The target was a GCN5 family acetyltransferase from Novimethylophilus kurashikiensis.

Target sequence: MQAEDHASLMELWRASEGVILRESDTPDAMARFLARNLDTSWVALHDNAMVGSIMAGQDGWRGYLYHVAVHPDWRRQGIGTQLVEKAVAAIQSRGIPRIHCLVKHDNADAQAFWLKHGFTRRDDVVDFAL

Starting nanobody, numbered sequentially along the chain: QVQLVETGGGLVQTGGSLRLSCKASGRIDDRYVMGWFRQAPGKERDFVAKIRWGDGYTTYADSVKGRFTISRDNASNMVYLLMNNLKPEDTAVYYCAASKLEIKRVGRGGSPTYWGQGTQVTVSS

In silico complex, binder last:
Amino acid sequence: MQAEDHASLMELWRASEGVILRESDTPDAMARFLARNLDTSWVALHDNAMVGSIMAGQDGWRGYLYHVAVHPDWRRQGIGTQLVEKAVAAIQSRGIPRIHCLVKHDNADAQAFWLKHGFTRRDDVVDFAL
Amino acid sequence: QVQLVETGGGLVQTGGSLRLSCKASGRIDDRYVMGWFRQAPGKERDFVAKIRWGDGYTTYADSVKGRFTISRDNASNMVYLLMNNLKPEDTAVYYCAASKLEIKRVGRGGSPTYWGQGTQVTVSS
Repeated sequence: MQAEDHASLMELWRASEGVILRESDTPDAMARFLARNLDTSWVALHDNAMVGSIMAGQDGWRGYLYHVAVHPDWRRQGIGTQLVEKAVAAIQSRGIPRIHCLVKHDNADAQAFWLKHGFTRRDDVVDFAL
Repeated sequence: QVQLVETGGGLVQTGGSLRLSCKASGRIDDRYVMGWFRQAPGKERDFVAKIRWGDGYTTYADSVKGRFTISRDNASNMVYLLMNNLKPEDTAVYYCAASKLEIKRVGRGGSPTYWGQGTQVTVSS
């Protein structure tokens, strides 16, 4: 993973409404994430520009999808769907059947996207973060 | 694989017009962006115009906006550049280009860009 890859991803994420950028999105943290999750994370590239991303990982028990984004100029051409399908297939090929994502409760478009792709909303747990 | 062949270059007087054509062979689908670049002697290749194959959305360099028009014909796999009000500084070899959006694992690599052989445009005073 090159430094320009991080900069390109940050540009995409800043252009993408609904992607939550946190202080943990540093180049070093992303490199640690990808070192563990190289085969499960995907990008859409055009002319060396990153126009879509999915940062996907797993911990041996569950899979997780983060930072799903498609540049506005490339939306509604099935790119987000293909990114999710690639990441899900990669995680499932490791024998991990349950895959999760977090969506802001007021982001109806993102919720509709995940429902369309066979994800279900869980109401039986509450997320606690340190 | 995409192969690109440009035609329509030539010599024209200042203020004149030319229409460049680019025939693409191979499979062109909605994820391609096609375009025109130009290279004057001793200079780097510069962007001129591009068109997204699927919906026809166009982008132009500031130096040609309002004078040049890019268009495509999906049925014939053709891309055109209509150049109006030509100026001596438009003199260059014009290249057709195509690049496809690709989905890859995170890492190095970009979409390959396919280039034509180029066609000379010379604008005389």

All structures and effects described here were predicted computationally, and none was measured by experiment.

## Mutant 1: R105Q

Arg105, in the binder's CDR3, hydrogen-bonded to the backbone of target Asp39 and packed against Asp39 and Trp42. With R105Q, the binder was expected to bind about as tightly, and the parent sequence was retained. Glutamine preserved the hydrogen bond and the Trp42 contact, suggesting that a positive charge was dispensable here.

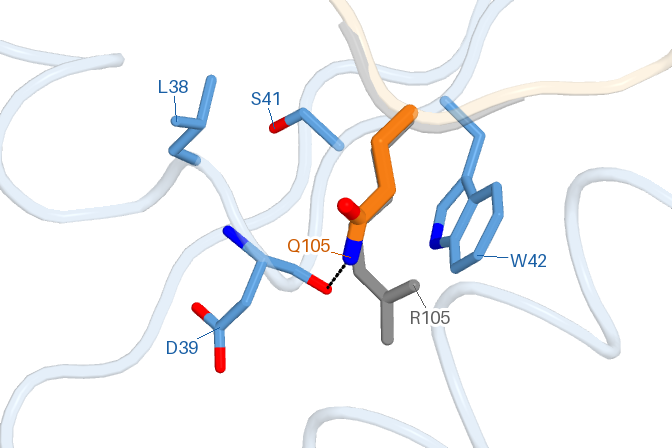
R105Q near target Asp39 and Trp42, with the old side chain in gray, the new one in orange and target residues in blue. In every panel, a dashed line is a polar contact in that particular model; the description keeps to bonds found in a majority of the models.

## Mutant 2: K100R

Lys100 in CDR3 only grazed target Leu45 and His46. The modelled interface after K100R was plausibly more stable, and the mutant became the parent sequence. Arginine made the same marginal contacts, so they did not explain the gain.

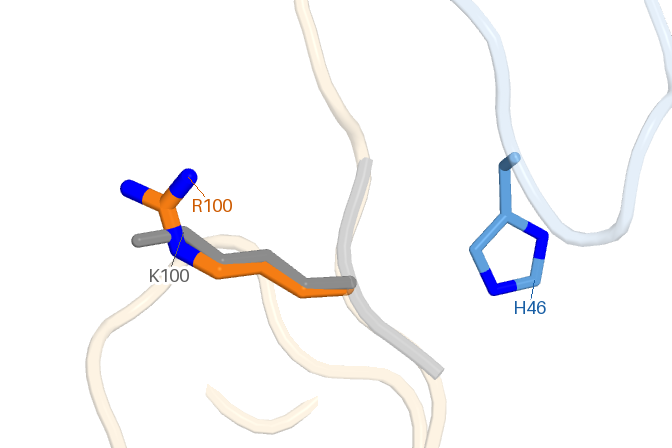
K100R beside target His46.

## Mutant 3: R100A/L101I

Binder Arg100 lay at the fringe of the interface, while Leu101 packed against target Ala44, Val51, Trp74 and Ile79. The binder with R100A/L101I was predicted to underperform the parent sequence and was discarded. It could not be placed reliably on the target. Isoleucine, which branches closer to the backbone, may have fitted this hydrophobic patch poorly, but losing arginine could equally have been responsible.

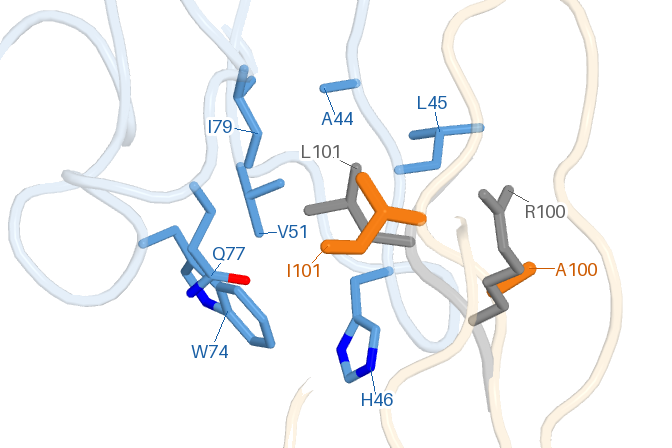
R100A/L101I with target Ala44, His46, Val51, Trp74 and Ile79.

## Mutant 4: D30T/K104V

Asp30 in CDR1 brushed target Gln77, and Lys104 in CDR3 formed a backbone hydrogen bond with target Val43. When D30T/K104V was introduced, the predicted complex was tighter, and both substitutions were carried forward. Thr30 remained peripheral, whereas Val104 kept the bond and added packing on target Leu45. Valine favors extended strands and could suit this pairing, although neither substitution was tested alone.

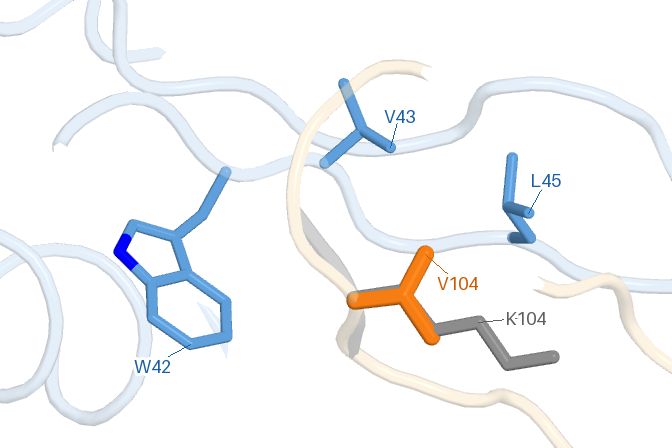
K104V beside target Trp42, Val43 and Leu45.

## Mutant 5: R31I

Arg31 in CDR1 hydrogen-bonded to Gln82 on a target helix. Introducing R31I gave looser predicted binding, so arginine stayed. Isoleucine, whose side chain cannot form hydrogen bonds, made no lasting contact. Binder Tyr32 gained packing on target Trp74, but binder Leu101 lost target Ala44 and Val51, and binder Arg108 lost its salt bridge to target Asp39. The long polar side chain may therefore have helped seat the whole nanobody.

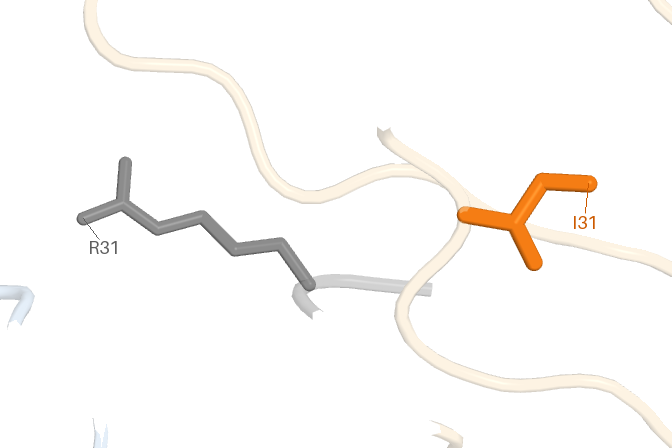
R31I, with the old binder superimposed on the new pose and no target residue near enough to draw.

## Mutant 6: E102R

Glu102 in CDR3 was hydrogen-bonded to target Leu45, backbone to backbone. With E102R, the binder was expected to bind roughly as tightly, and the parent sequence stood. The bond survived, while binder Ser99 exchanged its hydrogen bond to target His46 for one to the Asp47 backbone. Tolerance of a charge reversal suggested that position 102 contributed mainly through its main chain.

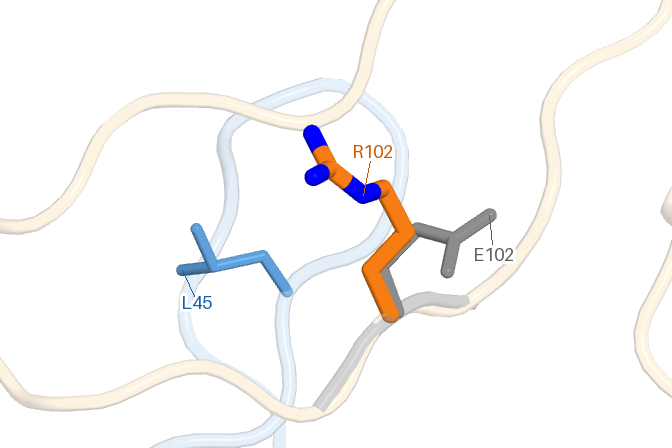
E102R beside target Leu45.

## Mutant 7: E102P

Binder Glu102, with its backbone bond to target Leu45, was next replaced by proline. The modelled interface after E102P was plausibly far less stable, and the substitution was dropped. No dependable binding orientation emerged. Unlike glutamate and arginine, proline lacks an amide hydrogen and constrains the backbone, which probably disrupted pairing with the target strand.

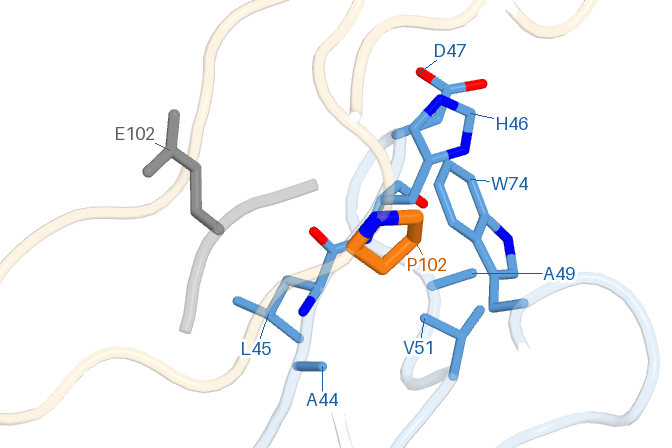
E102P superimposed on the earlier design's pose, near target Ala44, Leu45 and His46.

## Mutant 8: V106T

Val106 in CDR3 packed against target Leu34, Ser41 and Trp42 and shared a backbone hydrogen bond with Ser41. The binder with V106T was predicted to underperform the parent sequence and was set aside. Threonine left this site for target Gln2, and binder Arg105 bonded to the backbone of target Met1. Binder Arg108 and Ser111 also lost contacts. Because threonine resembles valine in shape, its hydroxyl was the likely cause, being poorly suited to nonpolar surroundings.

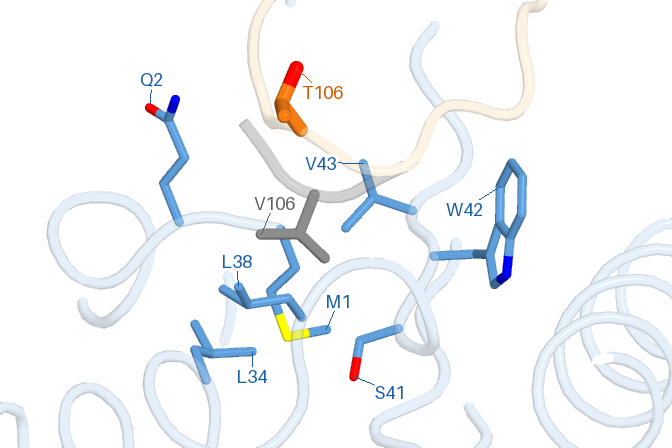
V106T with target Met1, Gln2, Leu34, Ser41 and Trp42.

## Mutant 9: R100T/S111A

In CDR3, Arg100 skirted target Leu45 and His46, while Ser111 packed on both and hydrogen-bonded to target Asp47 and Asn48. When R100T/S111A was introduced, the predicted complex was weaker, and neither substitution was kept. Thr100 stayed marginal and Ala111 made no persistent contact. Binder Arg31 also lost target Gln82, and binder Leu101 lost target Ala44 and Val51. Removing the serine hydroxyl may have mattered, but its effect could not be separated from that of replacing arginine.

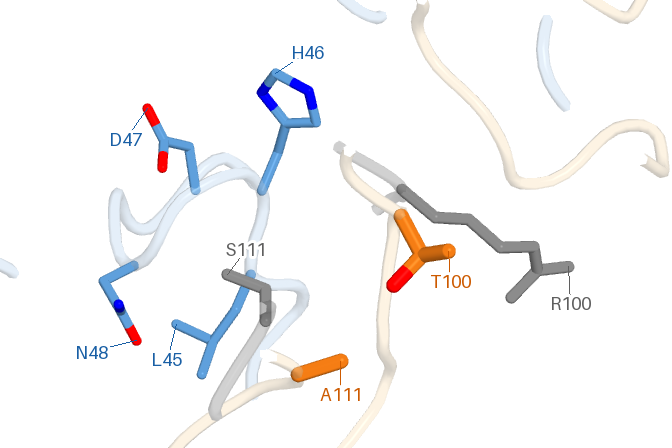
R100T/S111A with target Leu45, His46, Asp47 and Asn48.

## Mutant 10: V106L

Binder Val106 still rested against target Leu34, Ser41 and Trp42. Introducing V106L gave tighter predicted binding, and this mutant became the parent sequence. Leucine kept the Leu34 contact and the Ser41 packing and backbone bond, and traded Trp42 for target Leu9, Val43 and Met55. Binder Arg52 also gained packing on target Trp74. The longer aliphatic side chain probably filled the hydrophobic pocket between the target's helices and strands more completely.

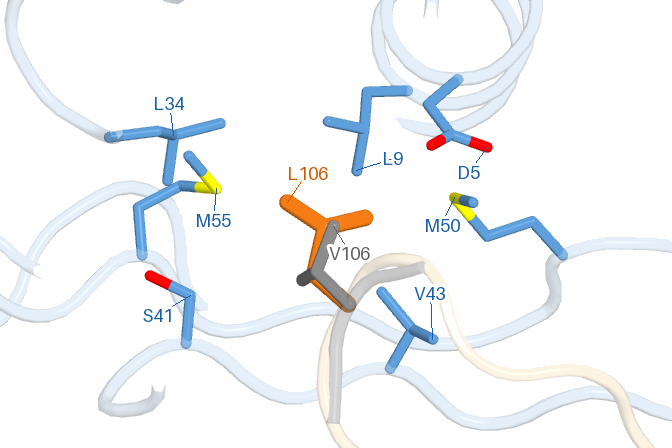
V106L among target Leu9, Leu34, Ser41, Val43 and Met55.

## Mutant 11: K50R

Lys50 in CDR2 had no sustained contact with the target. With K50R, the binder was expected to bind about as tightly, so the parent sequence was unchanged. Arginine likewise failed to engage the target, consistent with a neutral exchange of similar residues.

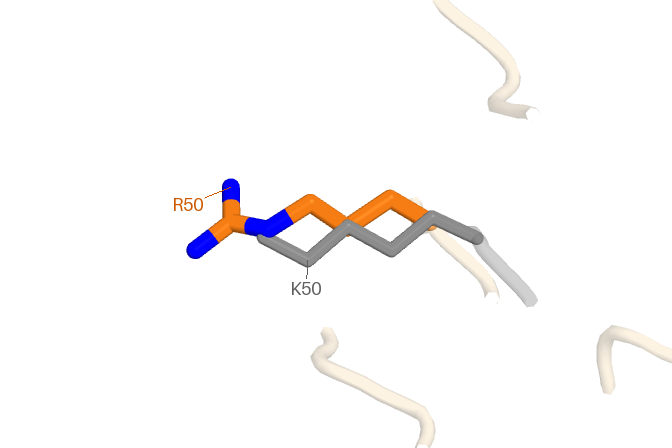
K50R, with no target residue near enough to draw.

## Mutant 12: G109K

Gly109 in CDR3 lay only just within reach of target Leu45. The modelled interface after G109K was plausibly more stable, and the substitution was adopted. Lysine was no more engaged than glycine. It may have restricted the loop's flexibility, but the contacts offered no explanation.

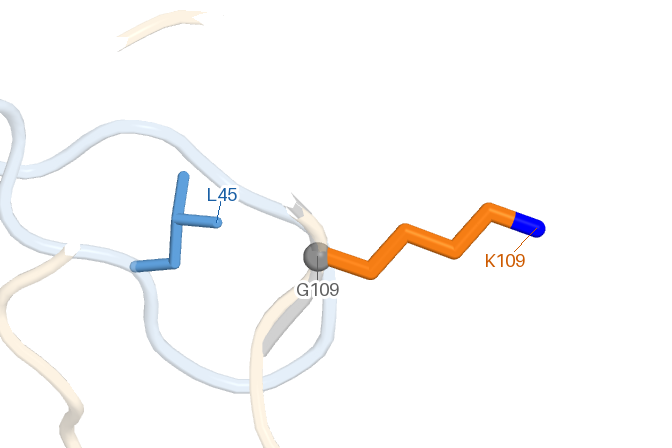
G109K near target Leu45.

## Mutant 13: L106H

Binder Leu106 occupied the pocket lined by target Leu9, Leu34, Val43 and Met55. The binder with L106H was predicted to underperform the parent sequence, and leucine was retained. Histidine instead packed on target Met1 and Gln2 and hydrogen-bonded to the Met1 backbone, while binder Ile103 gained contact with target Lys86. As with threonine, the pocket apparently disfavored a polar group, and contacts at the target's N-terminus did not compensate.

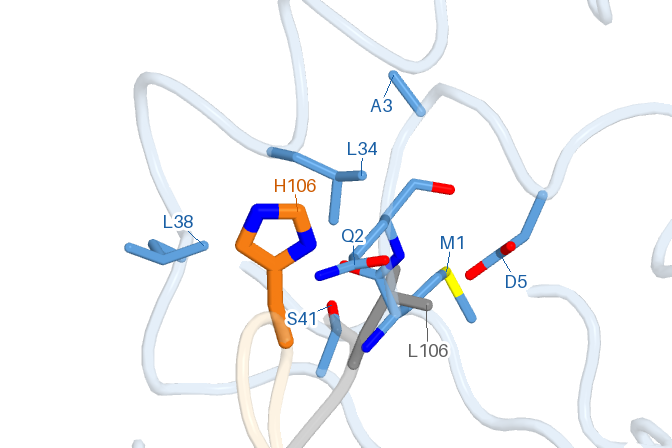
L106H with target Met1, Gln2, Leu34 and Ser41.

## Mutant 14: R100K

Binder Arg100 remained in slight contact with target Leu45 and His46. When the reversion R100K was introduced, the predicted complex was weaker, so arginine was kept. Lysine was similarly peripheral. Binder Leu101, however, lost target Ala44, His46 and Val51, while binder Ile103 gained target Trp42 and Leu83. Arginine had now outperformed lysine in two backgrounds, suggesting that it offered more than charge, perhaps by helping to position the adjacent leucine.

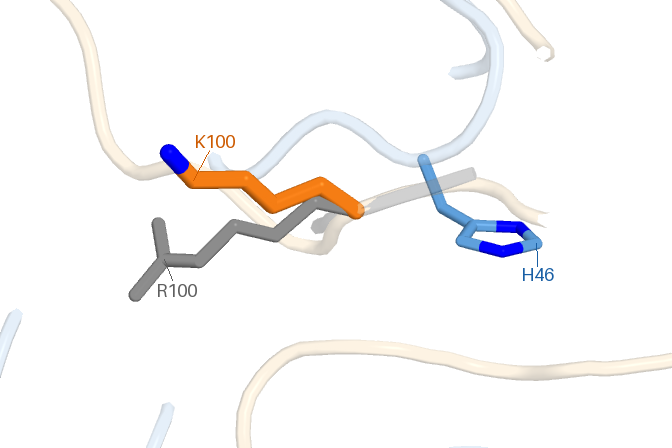
R100K beside target His46.

## Mutant 15: V33A/R108M

Val33 in CDR1 packed against target His46 and Trp74, and Arg108 in CDR3 now only brushed target Leu45. Introducing V33A/R108M gave much looser predicted binding, and the mutant was discarded. Ala33 lost steady contact, and Met108 remained marginal. Binder Arg52 disengaged from target Asp73 and Trp74, and binder Leu101 from target Ala44, despite new contacts at binder Ile103 and Gly110. The nanobody seemed to have shifted away from the Trp74 loop, though neither substitution could be singled out.

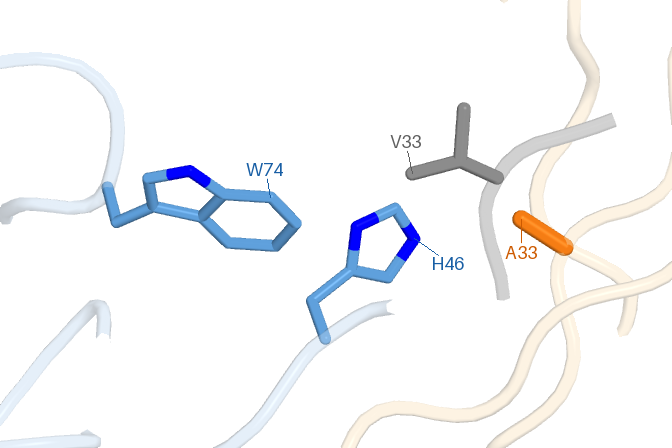
V33A near target His46 and Trp74.

## Mutant 16: V33A/K50R/S111G

Binder Val33 packed on target His46 and Trp74, whereas neither Lys50 nor, by this stage, Ser111 held a steady contact. With V33A/K50R/S111G, the binder was expected to bind more tightly, and all three substitutions were kept. Ala33 retained the valine's partners, Arg50 packed on target Trp74, and Gly111 stayed unengaged. In CDR2, Arg52 gained a hydrogen bond to the backbone of target Arg75, and Tyr57 packed on and hydrogen-bonded to target Asp73. Binder Ser99 lost a hydrogen bond to target His46, and binder Leu101 lost target Val51.

The smaller alanine may have let Arg50 reach the tryptophan, which it had not done with valine present, although a contribution from Gly111 could not be excluded. Evidently alanine at position 33 was not harmful in every context.

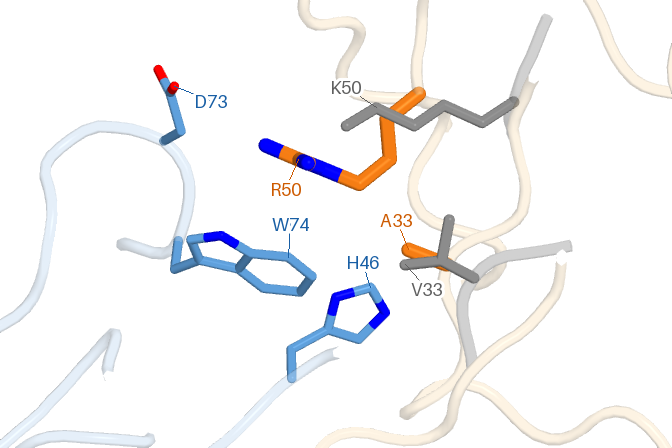
V33A/K50R with target His46, Asp73 and Trp74.

## The resulting design

Mutant 16 was the best design overall, with a confidently modelled interface and far better predicted binding than the starting nanobody. It carried D30T/V33A/K50R/K100R/K104V/V106L/G109K/S111G.

Final sequence: QVQLVETGGGLVQTGGSLRLSCKASGRIDTRYAMGWFRQAPGKERDFVARIRWGDGYTTYADSVKGRFTISRDNASNMVYLLMNNLKPEDTAVYYCAASRLEIVRLGRKGGPTYWGQGTQVTVSS

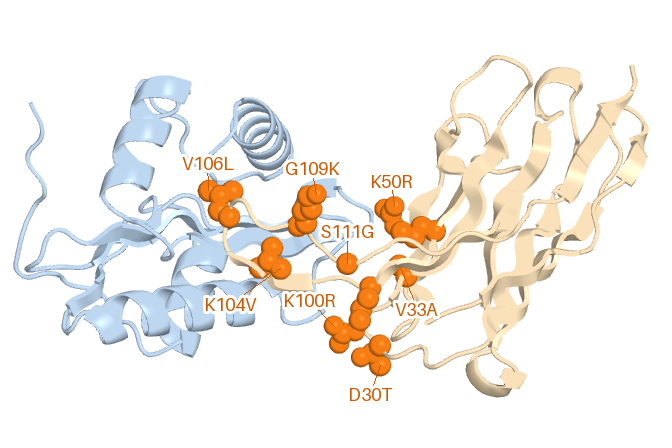
The final complex, with the target in pale blue, the binder in pale orange and side chains differing from the start as orange spheres.

The predictions favored an extended CDR3 whose positions 102, 104 and 106 paired through their backbones with target Leu45, Val43 and Ser41. Hydrophobic side chains accompanied this pairing: binder Leu101 against target Ala44, His46, Trp74 and Ile79, Ile103 against Ala44 and Gln82, Val104 against Leu45, and Leu106 in the pocket of Leu9, Leu34, Val43 and Met55. Position 102 accepted either charge, position 105 accepted arginine or glutamine, and arginine at 100 and lysine at 109 were preferred despite little direct contact.

Outside CDR3, the models favored arginine at binder position 31 to reach target Gln82. They also favored the combination of binder Ala33, Arg50, Arg52 and Tyr57 around the target loop bearing Asp73 and Trp74. They argued against proline at 102, polar residues at 106, isoleucine at 31 and reversion to lysine at 100, and less conclusively against the paired substitutions R100A/L101I, R100T/S111A and V33A/R108M.